Mutating a nanobody against a Kocuria polyketide cyclase

The target is a polyketide cyclase from Kocuria: MTAQPTGRLDPAGHLVLSRTLPAPLEELWAAVTDPGRLGRWYGTWSGDPSSGRVGVLMTAEGADRPEPVLLRRCAPPRHLAVTLGTTADAWRVDLDLEDGDGTTVVRLTHRYPAAGDLDSVGPGWEYYLDRMVAAESGRDPDELDFARDYHPAMAQYYRALADELHARG

The starting nanobody (VHH), numbered sequentially and not by an antibody scheme, is: QVQLQESGGGLVQAGGSLRLSCAASGTIDDINATGWYRQAPGKERELVAGISFIGRRNYADSVKSRFTISRDNAKNTVYLQMNSLKPEDTAVYYCAARDYGERRPSYWGQGTQVTVSS

Here is the predicted structure of the unmutated complex.
């Protein structure tokens, strides 16, 4: 039951996390884009995607109102690029799905994270991606315990990534 | 179990800046989200800025682009950088924290006064 950190920095300084699931590409695309499916592990979305903007309710974080999500690009069934929020410090996040031999890799890229945020951002994405894996494997995502297994448990790993990012200059 | 202590308030001229700090003590590993609220005389307390447990920021419309919330987990401290202050920002500012999964703050600081003169 002990989660292990998986995030890494790419050459451009983005935080990248991946999960490999034994499921078809279209099933994982639905897990990321269907309101009911996304709501099992991340948050329920509503609104009209053709407007370029939806609202996502983050119930696992105790949110009581939807947060705006801007849709930068959607290329089914492989690529979704979003901005989580509307302020200058809003997060830019890409999801990419790739076929493997009987599996699908879901890759999350958090673009240009602030180094000082990594010790919270990293464990947060580990948690939500593990919730996705649980939901898509028939397990209960709410059995995951953020405080026990993610933060502060993974904070030292992500502070090391923050030091590396800072050193790149 | 968590105690919050604000500092950094004071009197400032319109257009100026202040930086508020909120030091947390006690069982801080149980805190998921922190935020700043404010209350002007005769008004309801309102959320100004928050950081979720994964670090995502949110802001009231009235302060977007002028205020910035940040957190230093190593120091158990949350900051509110307030720029381009207006007389309408005059209020007592409170630091607040939520337990994991809670929708409303369980812990409140005593508050620090911010007064913006014209």

All structures and binding effects described here are predicted by computer, and none is measured in a laboratory.

1. The first variant changes R to T at position 103, in the binder's CDR3, where the arginine only grazes the target's G62 and D64. Predicted affinity stays about the same. The threonine rests against G62, while binder Y59 stops packing against target D89. The long, charged side chain seems to contribute little here, and the starting design remains the current lead.

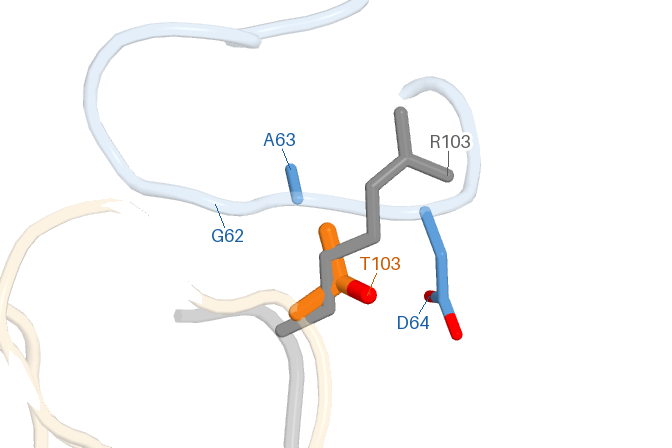
R to T at position 103, with the old side chain in gray, the new one in orange and target residues G62, A63 and D64 in blue. Only one of the repeated predictions is pictured each time, with dashes for its possible hydrogen bonds; some don't hold up in repeat predictions, and the text doesn't count them.

2. Two mutations come together: D to F at position 29 in CDR1 and S to H at position 52 in CDR2. The aspartate lies against target P152, and the serine hydrogen bonds to target E61. The modelled interaction gets weaker, and neither mutation is kept. The variant cannot be placed reliably on the target, so there are no new contacts to read. Either ring might be too bulky for its site, but the two effects cannot be separated.

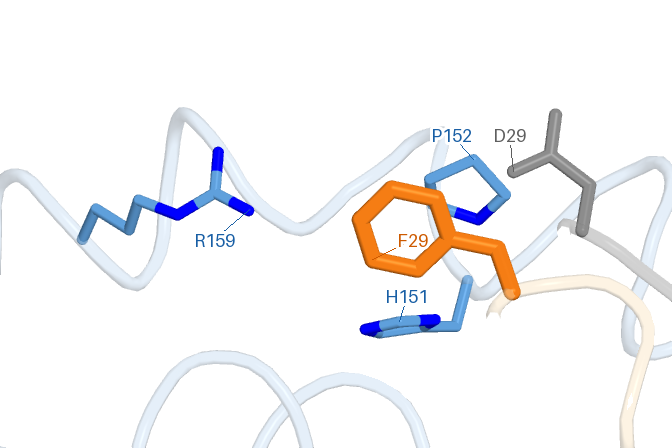
D to F at position 29, with target H151, P152 and R159.

3. This variant combines F to N at position 53 in CDR2 with R to P at position 98 in CDR3. The phenylalanine sits against target E61, Y127 and F146, and the arginine hydrogen bonds to the backbone of target G62. Predicted affinity falls sharply, so the current lead stands. No dependable binding arrangement emerges. A small, polar asparagine may replace aromatic packing poorly, and proline both removes a hydrogen bond donor and constrains the loop. Either could account for the loss.

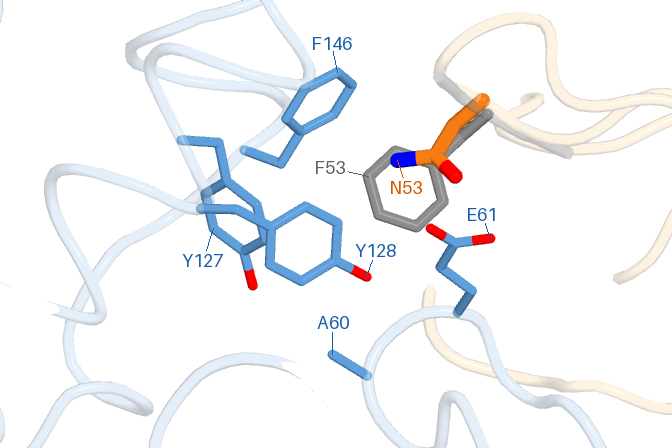
F to N at position 53, overlaid on the earlier design's pose, with target A60, E61, Y127, Y128 and F146.

4. Next come F to W at position 53 and Y to N at position 100. Binder F53 touches target E61, Y127 and F146, while Y100, in CDR3, hydrogen bonds to that same Y127 and leans on F146. The pair is predicted to be tolerated, with no real gain, and is not adopted. W53 keeps the phenylalanine's partners, whereas N100 merely brushes target A60. The tyrosine's contacts may be worth little, or the larger ring at 53 may compensate for their loss.

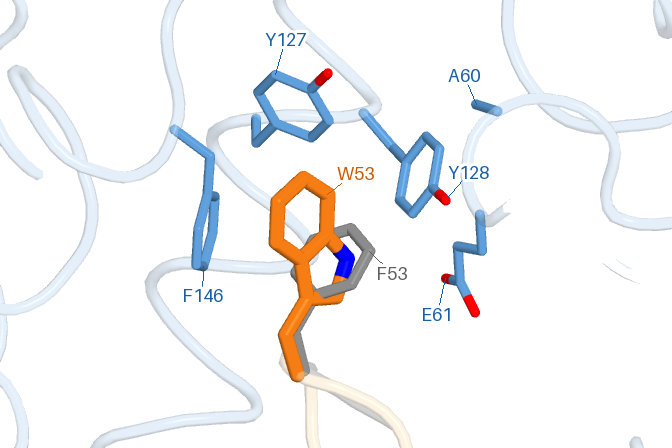
F to W at position 53, with target A60, E61, Y127, Y128 and F146.

5. In CDR1, N to Y at position 32 replaces a residue that has no consistent contact with the target. The predicted effect is neutral, and the asparagine stays. The tyrosine packs against target A60 and E61 and hydrogen bonds to the A60 backbone. Meanwhile, binder N73 loses its hydrogen bond to target D119, and binder Y100 comes off target F146, so the gains and losses plausibly cancel.

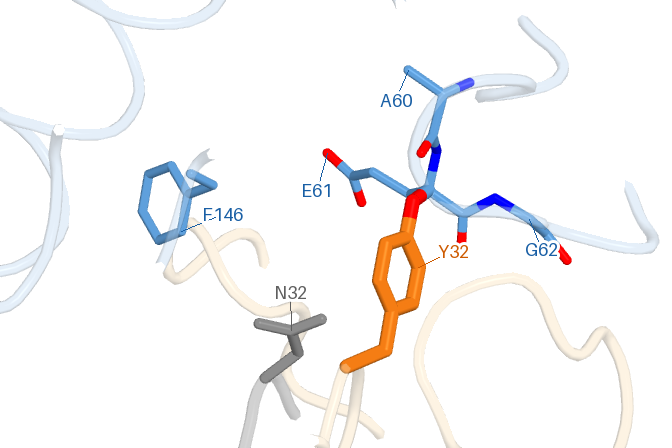
N to Y at position 32, with target A60, E61, G62 and F146.

6. N to Q at position 58 lengthens a CDR2 side chain that only just reaches target E67. The modelled interaction is essentially unchanged, and the current lead stays. Glutamine does form a hydrogen bond with E67, but the bond between the binder's framework K64 and target T86 disappears. This looks like an even trade of polar contacts.

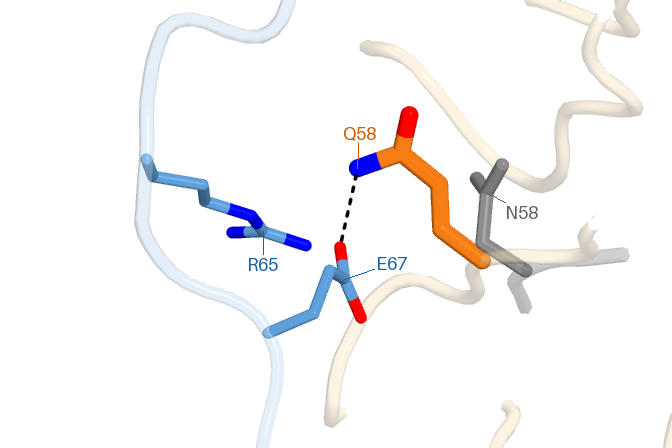
N to Q at position 58, with target R65 and E67.

7. Two CDR2 neighbours change, G to A at position 55 and R to K at position 56. The glycine lightly touches target W91 and S120, and the arginine forms a salt bridge with target E61 and lies against W91. Predicted affinity rises, and this variant becomes the current lead. A55 now packs against target D117, while K56 contacts target L84 and W91 and hydrogen bonds to the L84 backbone. The salt bridge to E61 is gone, as is the hydrogen bond from binder S52 to E61. A better local fit apparently outweighs those losses, though neither mutation can be credited alone.

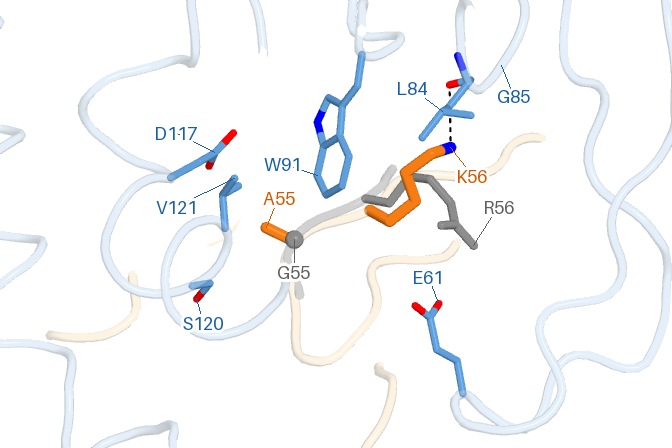
G to A at position 55 and R to K at position 56, with target E61, L84, W91, D117 and S120.

8. Y to W at position 100 enlarges a CDR3 ring that, in the current lead, no longer holds a steady contact with the target. The mutation is predicted to be advantageous and is carried forward. Tryptophan packs against target F146, and binder F53 gains contact with target Y128. Hydrogen bonds also appear from the binder's Y59 backbone to target R65 and from binder R103 to the target's A63 backbone. The broader ring probably reaches this aromatic patch more effectively.

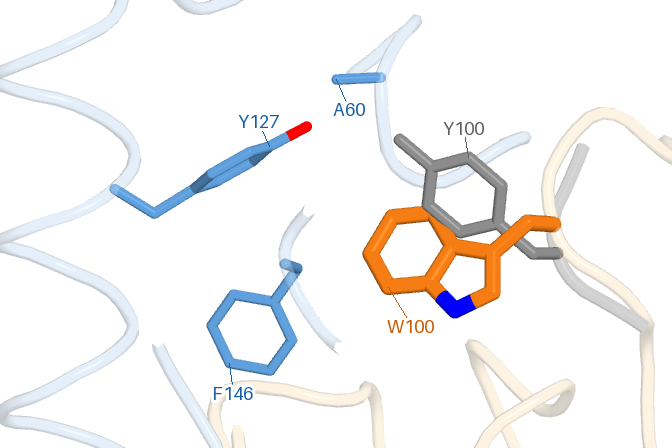
Y to W at position 100, with target A60, Y127 and F146.

9. The next mutation is N to V at position 32, where the asparagine now skims target A60, E61 and G62. The modelled interaction gets stronger, so valine joins the current lead. It packs against E61, and binder W100 adds contact with target Y127, although the hydrogen bonds gained in variant 8 are lost. Tyrosine gives no benefit here in the starting design, which suggests that a compact nonpolar residue fills the space with less disturbance to the ring at position 100.

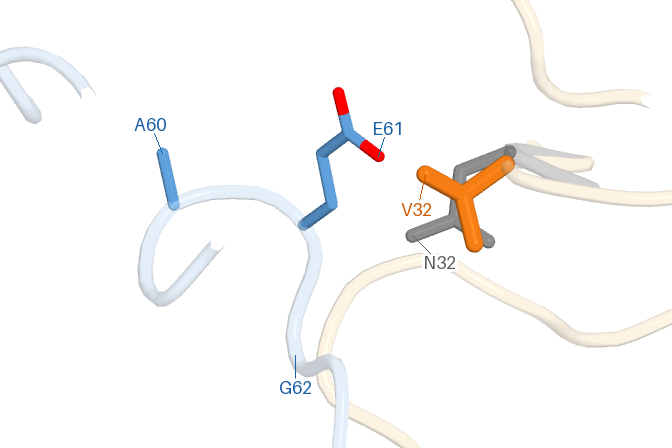
N to V at position 32, with target A60, E61 and G62.

10. S to G at position 52 removes a CDR2 side chain that has only a glancing contact with target E61. The predicted effect is strongly negative, and the serine is retained. Glycine makes no lasting contact with the target, but so small a change in contacts does not explain the result. One possibility is that its flexibility loosens the loop that presents binder residues 53 to 57.

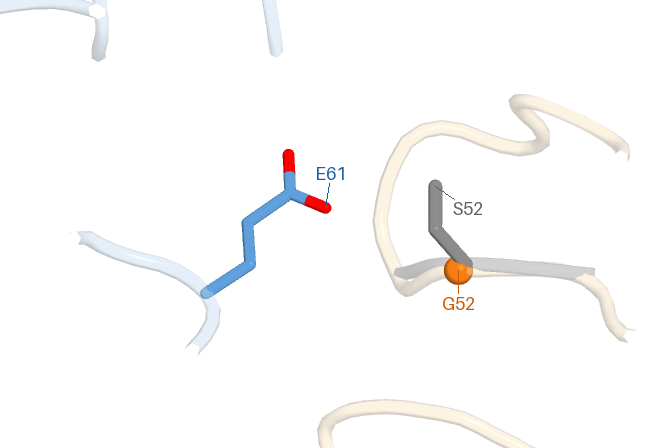
S to G at position 52, with target E61.

11. I to M at position 54 alters a CDR2 residue nestled among target W91, G124 and Y128. Predicted affinity rises, and the mutation is kept. Methionine preserves those contacts and also reaches target W125. Its longer, unbranched side chain likely follows this aromatic pocket better than isoleucine, which branches close to the backbone.

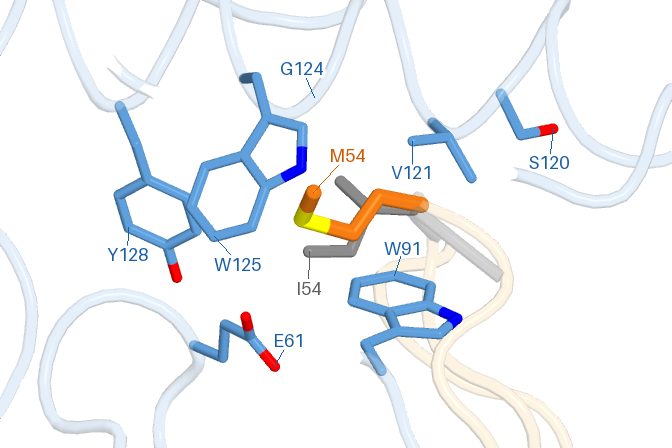
I to M at position 54, with target residues including W91, G124, W125 and Y128.

12. This variant pairs Y to E at position 59 in CDR2 with R to Y at position 98 in CDR3. Y59 rests on target T87 and hydrogen bonds to target D89, and R98 now bonds to the backbone of target E61. The combination is predicted to be severely damaging and is dropped. The model finds no trustworthy placement for it. Glutamate could be repelled by D89, and losing the arginine removes a positive charge beside an acidic stretch of the target, so either or both may be responsible.

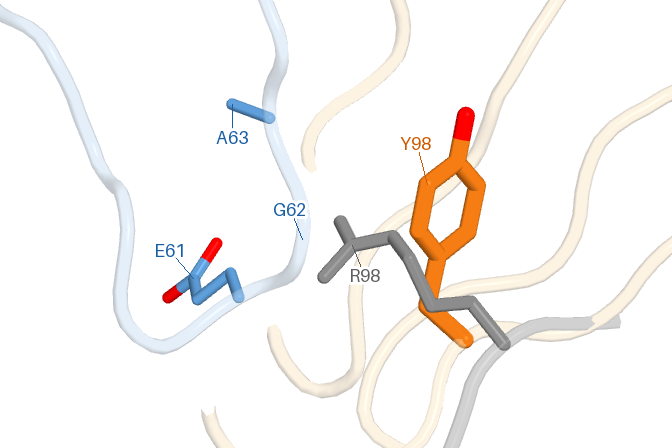
R to Y at position 98, with target E61, G62 and A63.

13. A to D at position 55 puts a carboxylate where the CDR2 alanine's methyl group meets target D117. The modelled interaction gets much weaker, leaving the current lead in place. With no reliable bound structure, the cause has to be inferred. Like charges would be brought close together, and aspartate may also be too large for the space.

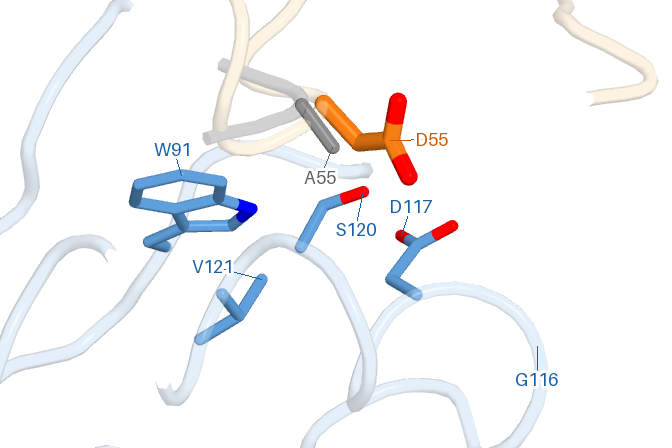
A to D at position 55, with target W91, G116, D117, S120 and V121.

14. In CDR3, R to S at position 103 shortens a side chain that makes only faint contact with target G62 and D64. Predicted affinity hardly moves, and the mutation is not carried forward. Serine settles against D64. Together with the threonine in variant 1, this suggests that position 103 carries little of the interface.

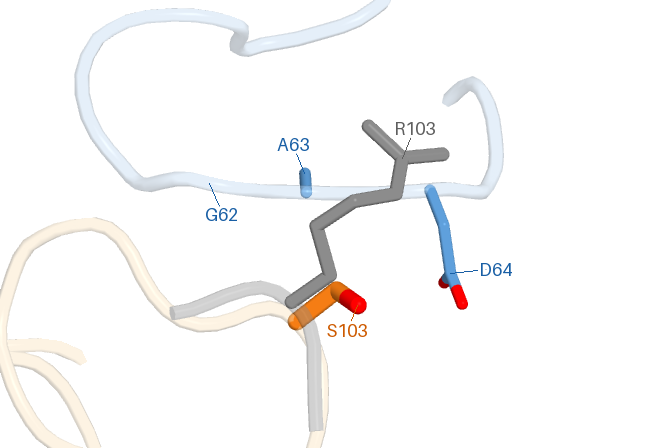
R to S at position 103, with target G62, A63 and D64.

15. S to G at position 52 is now made in the design containing M54, where the serine still just brushes target E61. Predicted affinity again falls steeply, and serine stays. Glycine has no stable target contact, and this time binder R57 also loses its salt bridge to target D89. A loss further along CDR2 fits the idea that the serine supports the loop's shape, without proving it.

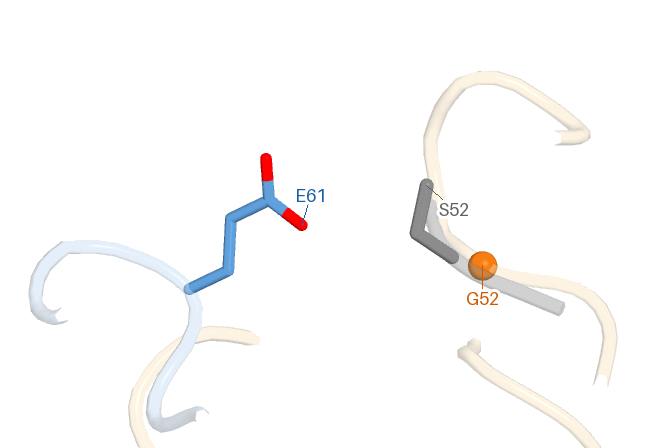
S to G at position 52, shown beside target E61.

16. A to V at position 55 adds nonpolar bulk to the residue lying against target D117. The predicted effect is negative and large, so alanine is retained. Valine touches target D117 and S120, and binder D29 gains contact with target A147. However, binder R57 loses both its packing and its salt bridge with target D89, and binder N73 loses its hydrogen bond to target D119. Since uncharged valine and charged aspartate both fare badly, limited room is a likely shared cause.

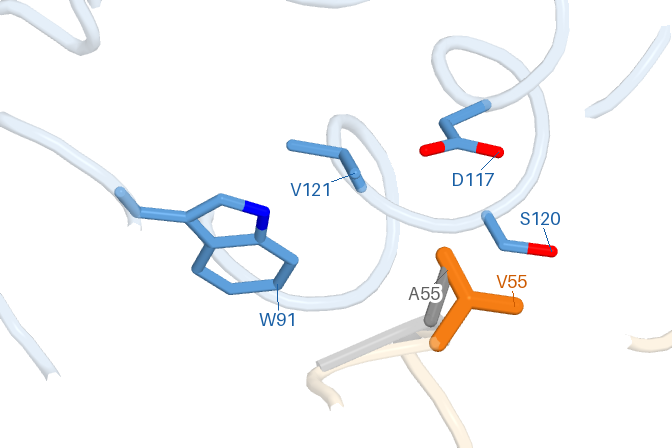
A to V at position 55, with target W91, D117, S120 and V121.

17. K to W at position 56 replaces a CDR2 lysine that packs against target L84 and W91, hydrogen bonds to the L84 backbone and, in the current lead, forms a salt bridge with target E67. The mutation is predicted to be damaging and is not kept. Tryptophan lies against target L84, G85 and W91 but makes neither polar interaction. The extra packing apparently cannot make up for the lysine's charged tip.

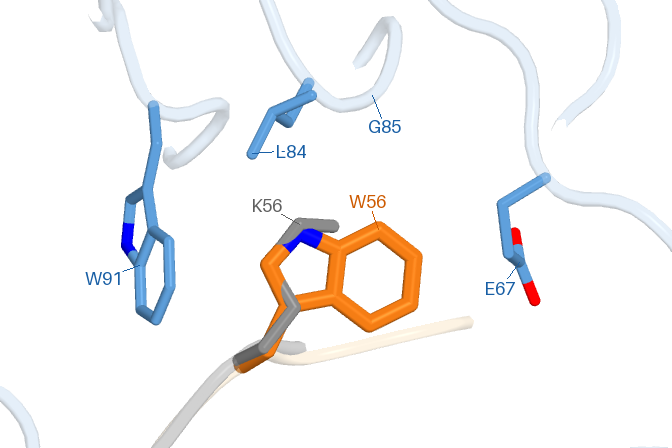
K to W at position 56, with target E67, L84, G85 and W91.

The best design overall is variant 11, which has a confidently modelled interface and much higher predicted affinity than the start. It carries N to V at position 32, I to M at position 54, G to A at position 55, R to K at position 56 and Y to W at position 100.

Its sequence is: QVQLQESGGGLVQAGGSLRLSCAASGTIDDIVATGWYRQAPGKERELVAGISFMAKRNYADSVKSRFTISRDNAKNTVYLQMNSLKPEDTAVYYCAARDWGERRPSYWGQGTQVTVSS

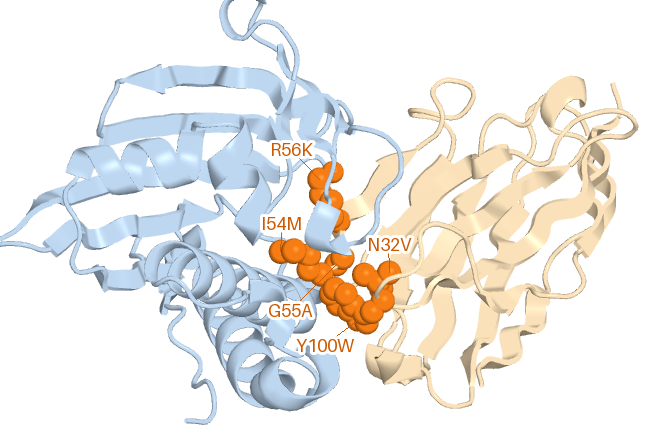
The whole final complex, with the target in pale blue, the binder in pale orange and the side chains that differ from the start as orange spheres.

Against this target, the predictions favor a nonpolar core built around CDR2. Binder position 54 suits a flexible methionine among target W91, G124, W125 and Y128. Position 53 appears to suit an aromatic ring against target E61, Y127, Y128 and F146, with a tryptophan at binder position 100 also covering Y127 and F146. A compact valine at 32 adds packing on target E61.

Around that core, the favored design meets a largely acidic surface with positive charges and hydrogen bonds. Binder K56 pairs with target E67 and the L84 backbone, binder R57 with target D89 and D117, and binder R104 with target D64. The binder's Y59 and R98 bond to target D89 and the E61 backbone, respectively, and its framework residues K64, R71 and N73 reach target T86, D119 and S120. Of these polar positions, only 56 is tested by a single mutation, so the importance of the others is less certain.

The predictions argue against glycine at 52, side chains larger than alanine at 55, and exchanging the lysine at 56 for a bulky ring. Replacing R98 also looks risky, although that evidence comes only from paired mutations. Positions 58 and 103 tolerate the polar substitutions tried but gain nothing from them. An added contact does not by itself raise predicted affinity, so each one has to be weighed against what it displaces elsewhere in the interface.